Client: The target is the copper homeostasis protein CutC from Spiroplasma, possibly just one domain: MVMVRNNNGFNITDNDFKIFKRDIEFIKTTHASGIVCGILTKDNNIDVERISEIIKLAKPLKITFHRAFDEIFNKKQALEQLVKLGVTTVLTSGGQDNIVNNINKFKELKKLNLPIKILAAGGVNLENVNVLLKNSINDIHVGKCVHEDNIFNIINYKLINNIKNIA

My starting design is a 65-residue minibinder: MKRIYIDLETPKTLEEFDRVAERVAELLREAGLADEEDPRDYVHFNDDDGINAMKKEVTRRLREQ

This is the structural model for those sequences.
């Protein structure tokens, strides 16, 4: 999965969107299984028109909607929209801060039983991953805490061994 | 079924992109932390400057053909 670049917020310009589409075209020439993206309107809702265009362009790549989702007020409606669009996965903390402060909110989204994979994301580390697992949160997105040196395989090995041994 | 999705910086070459994705996906599968048919689903490359570097390298190689 490759994130389509935008570092300046989730409501993007038409020029930024042209760059997004060119990056998707390049990613399709790689061995990537999918893309990670997220585009909102000025009102912090899913930009359905732009996301629909991305999904058509990216086929057969899988689509993950990133933590732009956490800015959306009506998360149930947003999940239903992502399912209708053909998004397969979403990253969320369940709220506006760290996932460990939103465990109950995250579980309420899972209880909707919608045909979309919901990944627990946002401030996951080696210390708090146990809290998630003990709460039956088993789909976990992890980032910064795995970067302990310049060797990606070694960093991921330490994380994997920690999680494996908790079970 | 524990599933771990790992966020990494995007590599700057296609060779490194494939090598890193395959190695991390293999480690996750061996640990029983990945059960999707495509193990690359568990490796998330964020967009730093790696995509742009790979695009420039591909363009350069095509011009030299």
């Amino acid at each position: 999965m490759v994130m389509v670049r935008n570092n300046n917020g989730f409501n993007i310009t038409d020029n930024d969107f042209k760059i997004f589409k060119r990056d998707i075209e390049f990613i399709k020439t790689t061995h990537a299984s999918g893309i990670v993206c997220g585009i909102l309107t000025k009102d912090n809702n899913i930009d359905v028109e732009r996301i629909s265009e991305i999904i058509k362009l990216a086929k057969p790549l899988k689509i993950t909607f990133h933590r732009a989702f956490d800015e959306i007020f009506n998360k149930k409606q947003a999940l239903e929209q992502l399912v209708k669009l053909g998004v397969t996965t979403v990253l969320t903390s369940g709220g506006q801060d760290n996932i460990v402060n939103n465990i109950n909110k995250f579980k309420e989204l899972k209880k909707l039983n919608l045909p979309i994979k919901i990944l627990a994301a946002g401030g996951v580390n080696l210390e708090n991953v146990n809290v998630l697992l003990k709460n039956s949160i088993n789909d976990i997105h992890v980032g910064k805490c795995v970067h302990e040196d310049n060797i990606f395989n070694i960093i991921n090995y330490k994380l994997i061994n920690n999680i494996k041994n908790i079970a | 079924m524990k599933r771990i999705y790992i966020d990494l910086e995007t590599p700057k070459t296609l060779e490194e992109f494939d090598r890193v994705a395959e190695r991390v996906a293999e480690l996750l599968r061996e640990a029983g932390l990945a059960d999707e048919e495509d193990p690359r689903d568990y490796v998330h490359f964020n967009d730093d400057d790696g995509i742009n570097a790979m695009k420039k390298e591909v363009t350069r190689r095509l011009r030299e053909q």

Where does it sit?

Consultant: Its first strand pairs with the target's strand around Ile140, and its second with target Met1 to Met3. Its helices meet the target's helices near Phe152 and Phe26. All structures and outcomes here are computed predictions, not measurements. Swaps are always in the binder, and the partners they touch belong to the target.

Client: What about Leu33 to Phe with Phe45 to Leu? Leu33 rests on target Ile160 and Ile163, and Phe45 pairs with the backbone of Met1 and Met3.

Consultant: That variant ranks far worse. Phe33 trades Ile160 for Leu133, while Leu45 keeps the pairing. Losing the ring at 45 may loosen the binder's core.

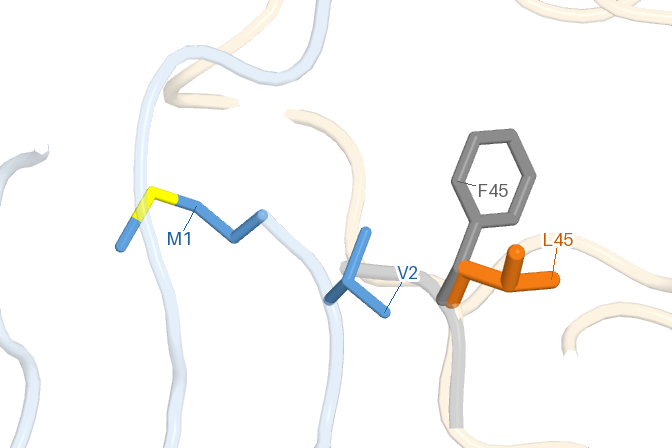
Phe45 to Leu near target Met1 and Val2, with the old side chain gray, the new one orange and the target blue. The close-ups each come from a single predicted structure, whose polar contacts are dashed; only those that persist from model to model count as bonds in the text.

Client: And Asp38 to Asn with Lys55 to Arg? Asp38 grazes target Ser33 and Lys62. Lys55 lies on Phe26 and forms a salt bridge with Asp23.

Consultant: It ranks better and becomes the working design. Asn38 only brushes Lys62. Arg55 keeps Phe26 but loses the bridge and nears positive Arg22, so these contacts don't explain the gain.

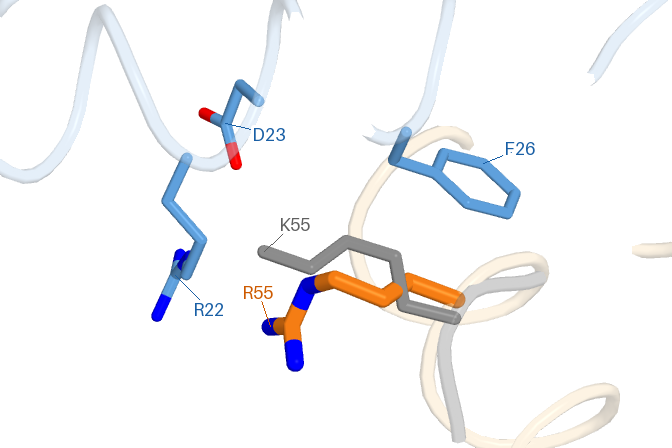
Lys55 to Arg, with target Arg22, Asp23 and Phe26.

Client: Take Ile6 to Tyr, Arg19 to Trp and Arg55 to Asp. The old residues touch target Ile155 and Leu159, Phe152, and Phe26, respectively.

Consultant: Far worse. Trp19 and Asp55 keep those partners. Tyr6 leaves Leu159 and hydrogen-bonds to the backbone of Ile154 and Asn156. Its bulk may disturb the fit, since binder Arg23 and Val24 lose Phe152.

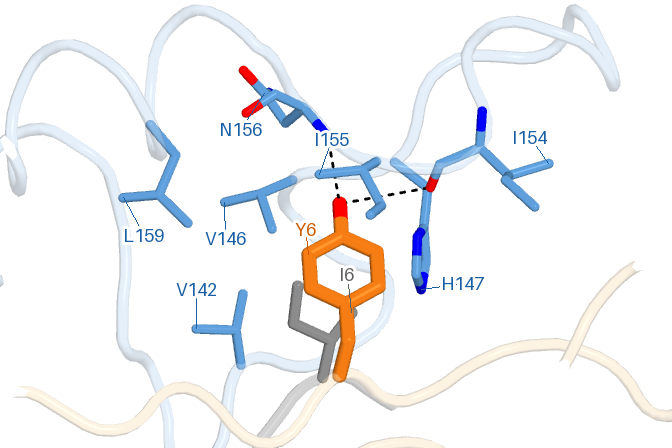
Ile6 to Tyr, with target Val142, His147, Ile155 and Leu159.

Client: How about Tyr5 to Glu, Leu14 to Val and Val24 to Ser? Tyr5 covers target Leu119, Ile140 and His141, Leu14 meets Thr30, and Val24 meets Phe152 and Ile155.

Consultant: The ranking is worse. Glu5 keeps the strand pairing and hydrogen-bonds to His141, Val14 retains Thr30, and Ser24 hardly reaches Phe152. Polar replacements probably cover these nonpolar surfaces poorly.

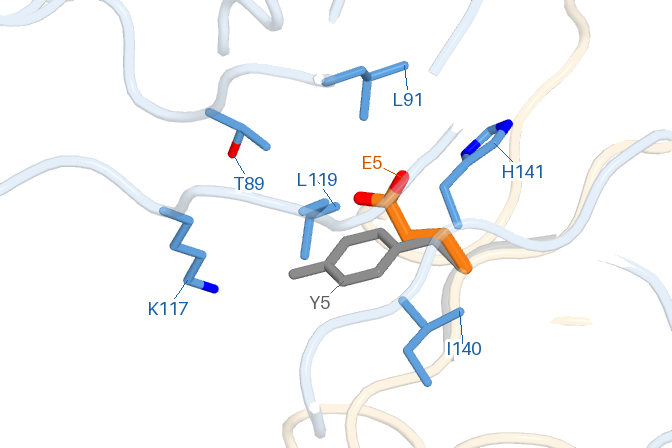
Tyr5 to Glu, with target Lys117, Leu119, Ile140 and His141.

Client: Glu9 to Pro with Asn46 to Ile? Glu9 touches target Lys144 and His147. Asn46 touches Met3 and has a backbone hydrogen bond to Lys144.

Consultant: This ranks better, and both swaps join the working design. Pro9 keeps His147, while Ile46 keeps Met3 and moves its backbone bond to Arg5. Proline may stiffen the loop, or isoleucine may suit the strand.

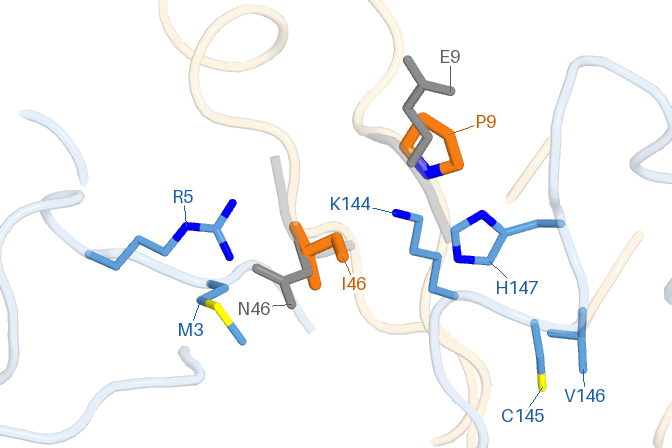
Asn46 to Ile and Glu9 to Pro, with target Met3, Arg5, Lys144 and His147.

Client: Consider Leu14 to Ile, Val24 to Thr and Ile46 to Tyr. The old residues lie on target Thr30, Phe152 and Met3, respectively.

Consultant: It ranks about level, so the working design stands. Ile14 skims Phe26 and Thr30, Thr24 has no stable partner, and Tyr46 keeps Met3 without the Arg5 bond. These positions seem to have some latitude.

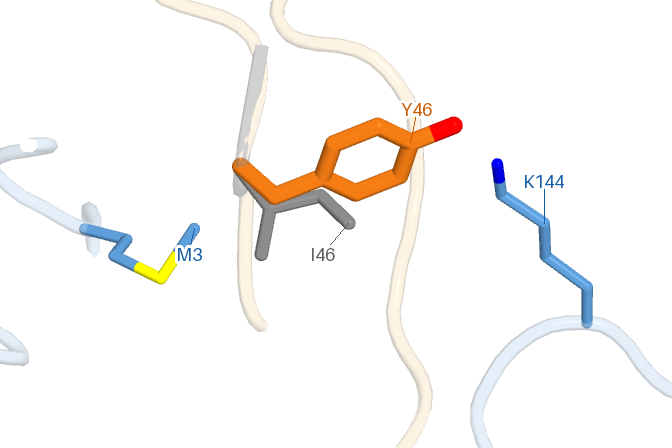
Ile46 to Tyr, with target Met3 and Lys144.

Client: What of Asp41 to Lys, Ile51 to Tyr and Val58 to Trp? Asp41 hydrogen-bonds to target Ser33 and bridges to Lys62. Ile51 touches Val2 and Asp23, and Val58 touches Phe26.

Consultant: Together they rank far worse. Both new rings widen their contact around Phe26, but Lys41 loses its bonds. Putting a positive charge where Lys62 had a negative partner is a plausible cause.

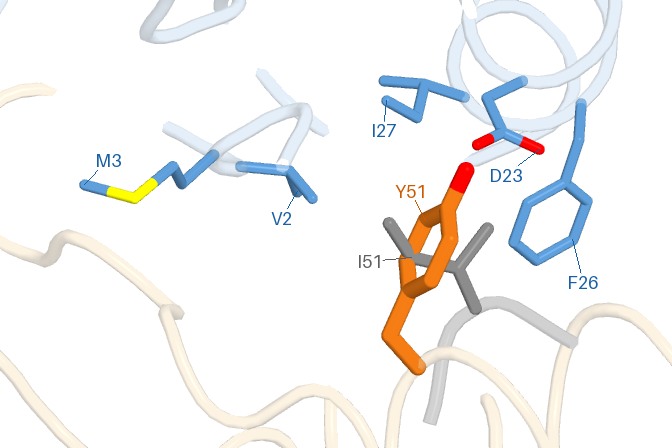
Ile51 to Tyr, with target Val2, Asp23, Phe26 and Ile27.

Client: Then Phe17 to Lys, Leu27 to Tyr and Arg40 to Gln? Phe17 sits against target Val2, Thr30 and Ala32. Leu27 grazes Ile160, and Arg40 touches His31 and pairs with Met1.

Consultant: Again far worse. Tyr27 reaches Asn156 and Ile160, and Gln40 keeps the pairing but shifts to Ser33. Lys17 makes only glancing contact, likely a poor substitute for a ring on this largely nonpolar patch.

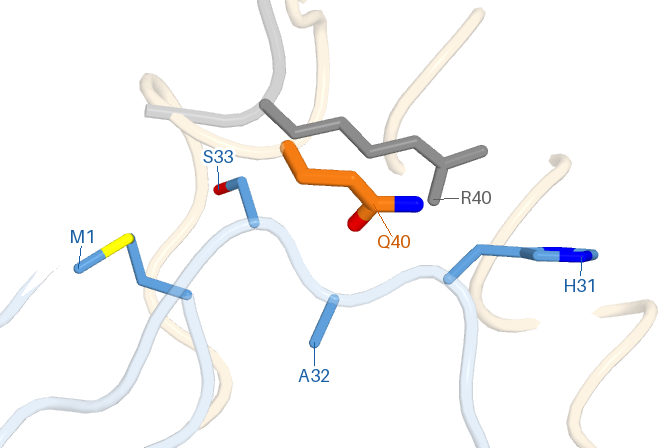
Arg40 to Gln, with target Met1, His31, Ala32 and Ser33.

Client: Suppose Tyr5 to Leu, Asp18 to Arg and Ala31 to Glu. Tyr5 hydrogen-bonds to target Lys117 and Asp18 to His31, while Ala31 brushes Ile160 and Lys164.

Consultant: That ranks worse. Glu31 gains a salt bridge with Lys164, but Leu5 and Arg18 lose both hydrogen bonds, which may outweigh it.

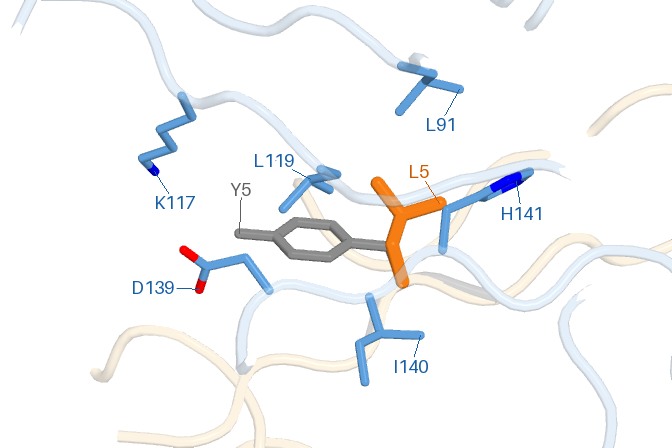
Tyr5 to Leu, with target Lys117, Leu119 and His141.

Client: Arg3 to Gln, Leu8 to Asp and Asp41 to Ala? Arg3 pairs with the target strand and bridges to Asp139, Leu8 has no regular partner, and Asp41 holds Ser33 and Lys62.

Consultant: The variant ranks far worse, with no reliable placement on the target. Removing two salt bridges could be responsible, as could the new charge at 8.

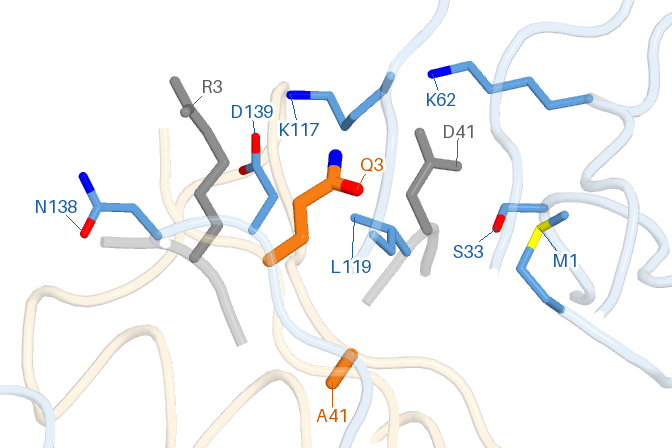
Arg3 to Gln and Asp41 to Ala, with target Ser33, Lys62 and Asp139.

Client: How do Val20 to Leu, Arg40 to Asp and Ile51 to Met fare? Val20 skims target Phe152, Arg40 meets Met1 and His31, and Ile51 meets Val2 and Asp23.

Consultant: They rank far worse. Leu20 settles on Phe152, and Met51 trades Val2 for Phe26 and Ile27. Asp40 turns to Ser33 and loses the Met1 pairing, possibly fraying the strand edge.

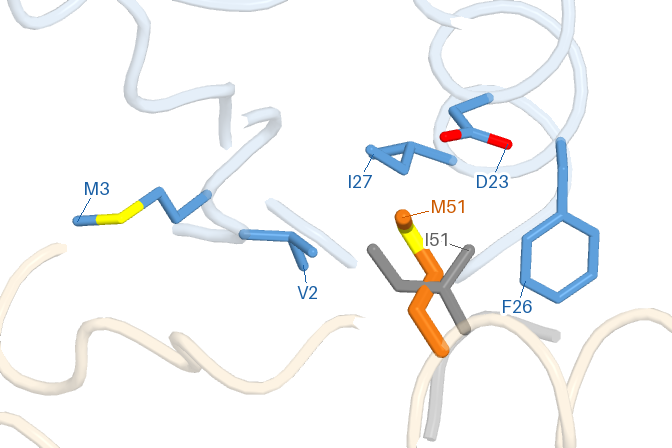
Ile51 to Met, with target Val2, Asp23, Phe26 and Ile27.

Client: And Ile46 to Asp, Asp48 to Ile and Ile51 to Phe? Ile46 contacts target Met3 and Arg5, Asp48 just reaches Arg5, and Ile51 contacts Val2 and Asp23.

Consultant: This one ranks better, so all three enter the working design. Asp46 bridges to Arg5 and Lys144, Ile48 lies against Arg5 and Asn6, and Phe51 adds Phe26 and Ile27. Matched charges and fuller nonpolar contact may both help.

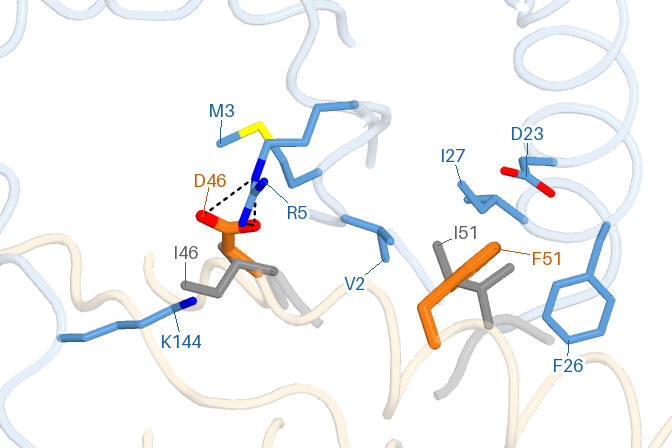
Ile51 to Phe and Ile46 to Asp, with target Val2, Arg5, Phe26, Ile27 and Lys144.

Client: What about Tyr5 to Ile, Ile6 to Arg and His44 to Met? Tyr5 hydrogen-bonds to target Lys117, Ile6 touches Ile155 and Leu159, and His44 touches Met1 and Val36 and hydrogen-bonds to His141.

Consultant: Far worse, and the prediction finds no convincing arrangement. Arg6 would put a charge among nonpolar residues, and both side-chain hydrogen bonds would probably go.

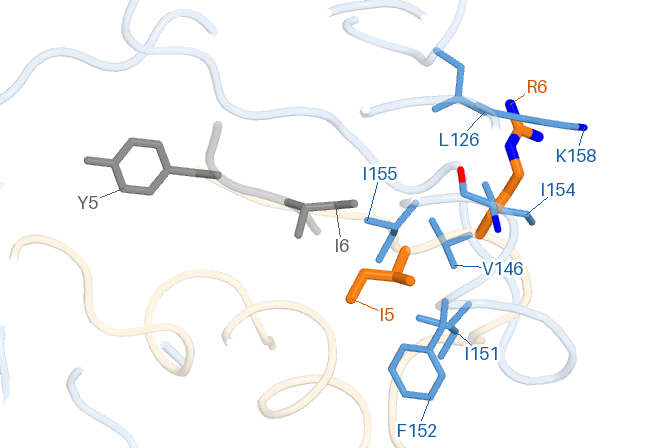
Tyr5 to Ile and Ile6 to Arg, overlaid on the earlier design's pose, with target Ile151, Phe152 and Ile155.

Client: Phe51 to Ile with Met54 to Phe? Both lie on target Phe26, and Phe51 also meets Val2, Asp23 and Ile27.

Consultant: The pair ranks far worse. Phe54 adds Thr30, but Ile51 keeps only Val2. That suggests the ring at 51 matters, though crowding at 54 could contribute.

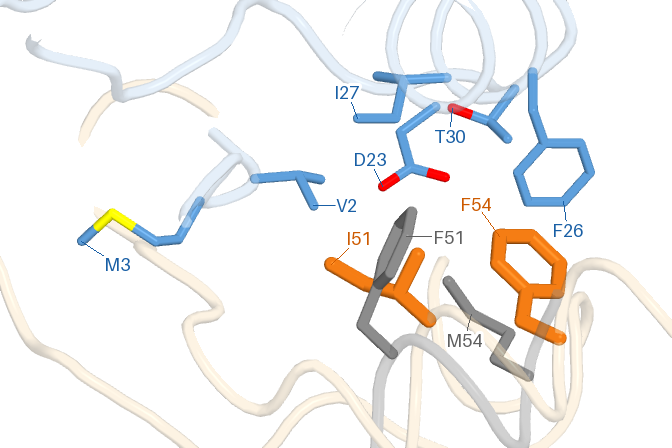
Phe51 to Ile and Met54 to Phe, with target Val2, Phe26, Ile27 and Thr30.

Client: Take Arg3 to Pro with Leu28 to Val. Arg3 pairs with target Asn138 and Ile140 and bridges to Asp139. Leu28 has no lasting target contact.

Consultant: It ranks far worse. Val28 still has no partner, and Pro3 loses the pairing and the bridge. Proline has no backbone NH to donate, so it likely disrupts the shared sheet.

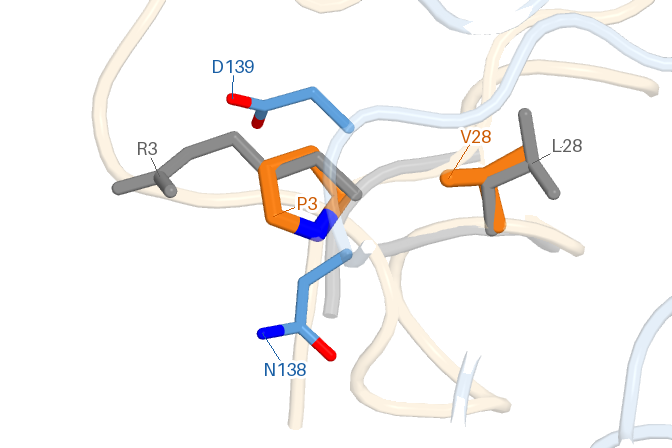
Arg3 to Pro and Leu28 to Val, with target Asn138 and Asp139.

Client: And Leu33 to Gln with His44 to Gln? Leu33 touches target Ile163, and His44 touches Met1, Val36 and His141.

Consultant: That ranks worse. Gln33 lets go of the target, and Gln44 keeps only Val36. Flexible polar side chains presumably fill these spots less well.

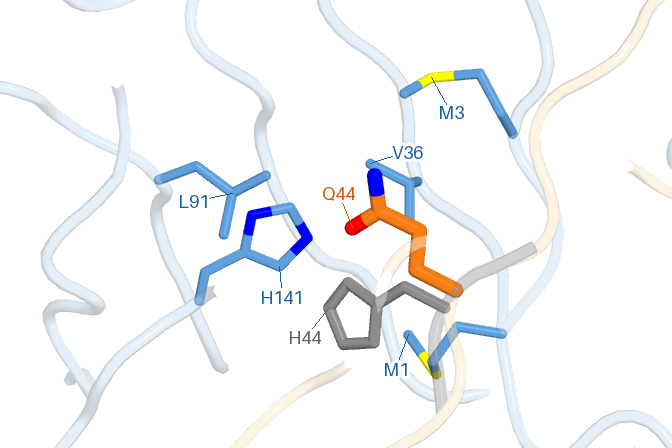
His44 to Gln, with target Met1, Val36 and His141.

Client: Which design is best overall?

Consultant: The one with Pro9, Asn38, Asp46, Ile48, Phe51 and Arg55. It ranks far better than the start, with a confidently predicted interface: MKRIYIDLPTPKTLEEFDRVAERVAELLREAGLADEENPRDYVHFDDIDGFNAMRKEVTRRLREQ

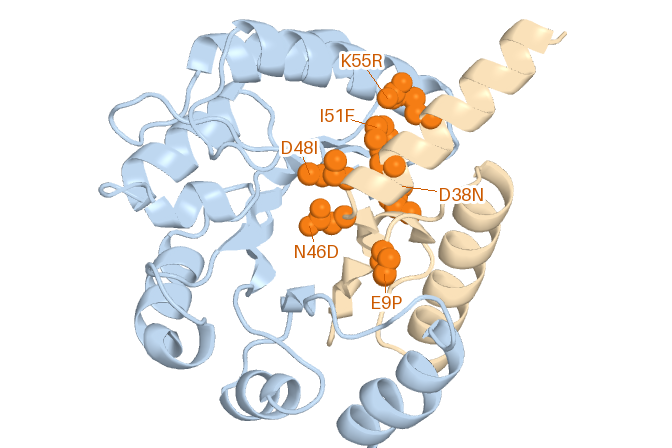
The final complex, target pale blue and binder pale orange, with changed side chains as orange spheres.

Client: So what does this target want?

Consultant: The predictions favor two paired strands: binder positions 3 to 7 along target Asn138 to Val142, and 40, 43 and 45 against Met1 to Met3.

They favor nonpolar side chains on the nonpolar patches: binder Ile6 on target Ile155 and Leu159, Leu33 on Ile163, Phe17 on Val2 and Ala32, and Phe51 beside Phe26 and Ile27. They also favor matched polar partners: binder Arg3 with target Asp139, Tyr5 with Lys117, Asp41 with Lys62, His44 with His141, and Asp46 with Arg5 and Lys144.

They disfavor proline in the paired strands, charges on nonpolar patches, and charge reversals at binder positions 40 and 41. Since the swaps come in groups, each single-position preference remains an inference.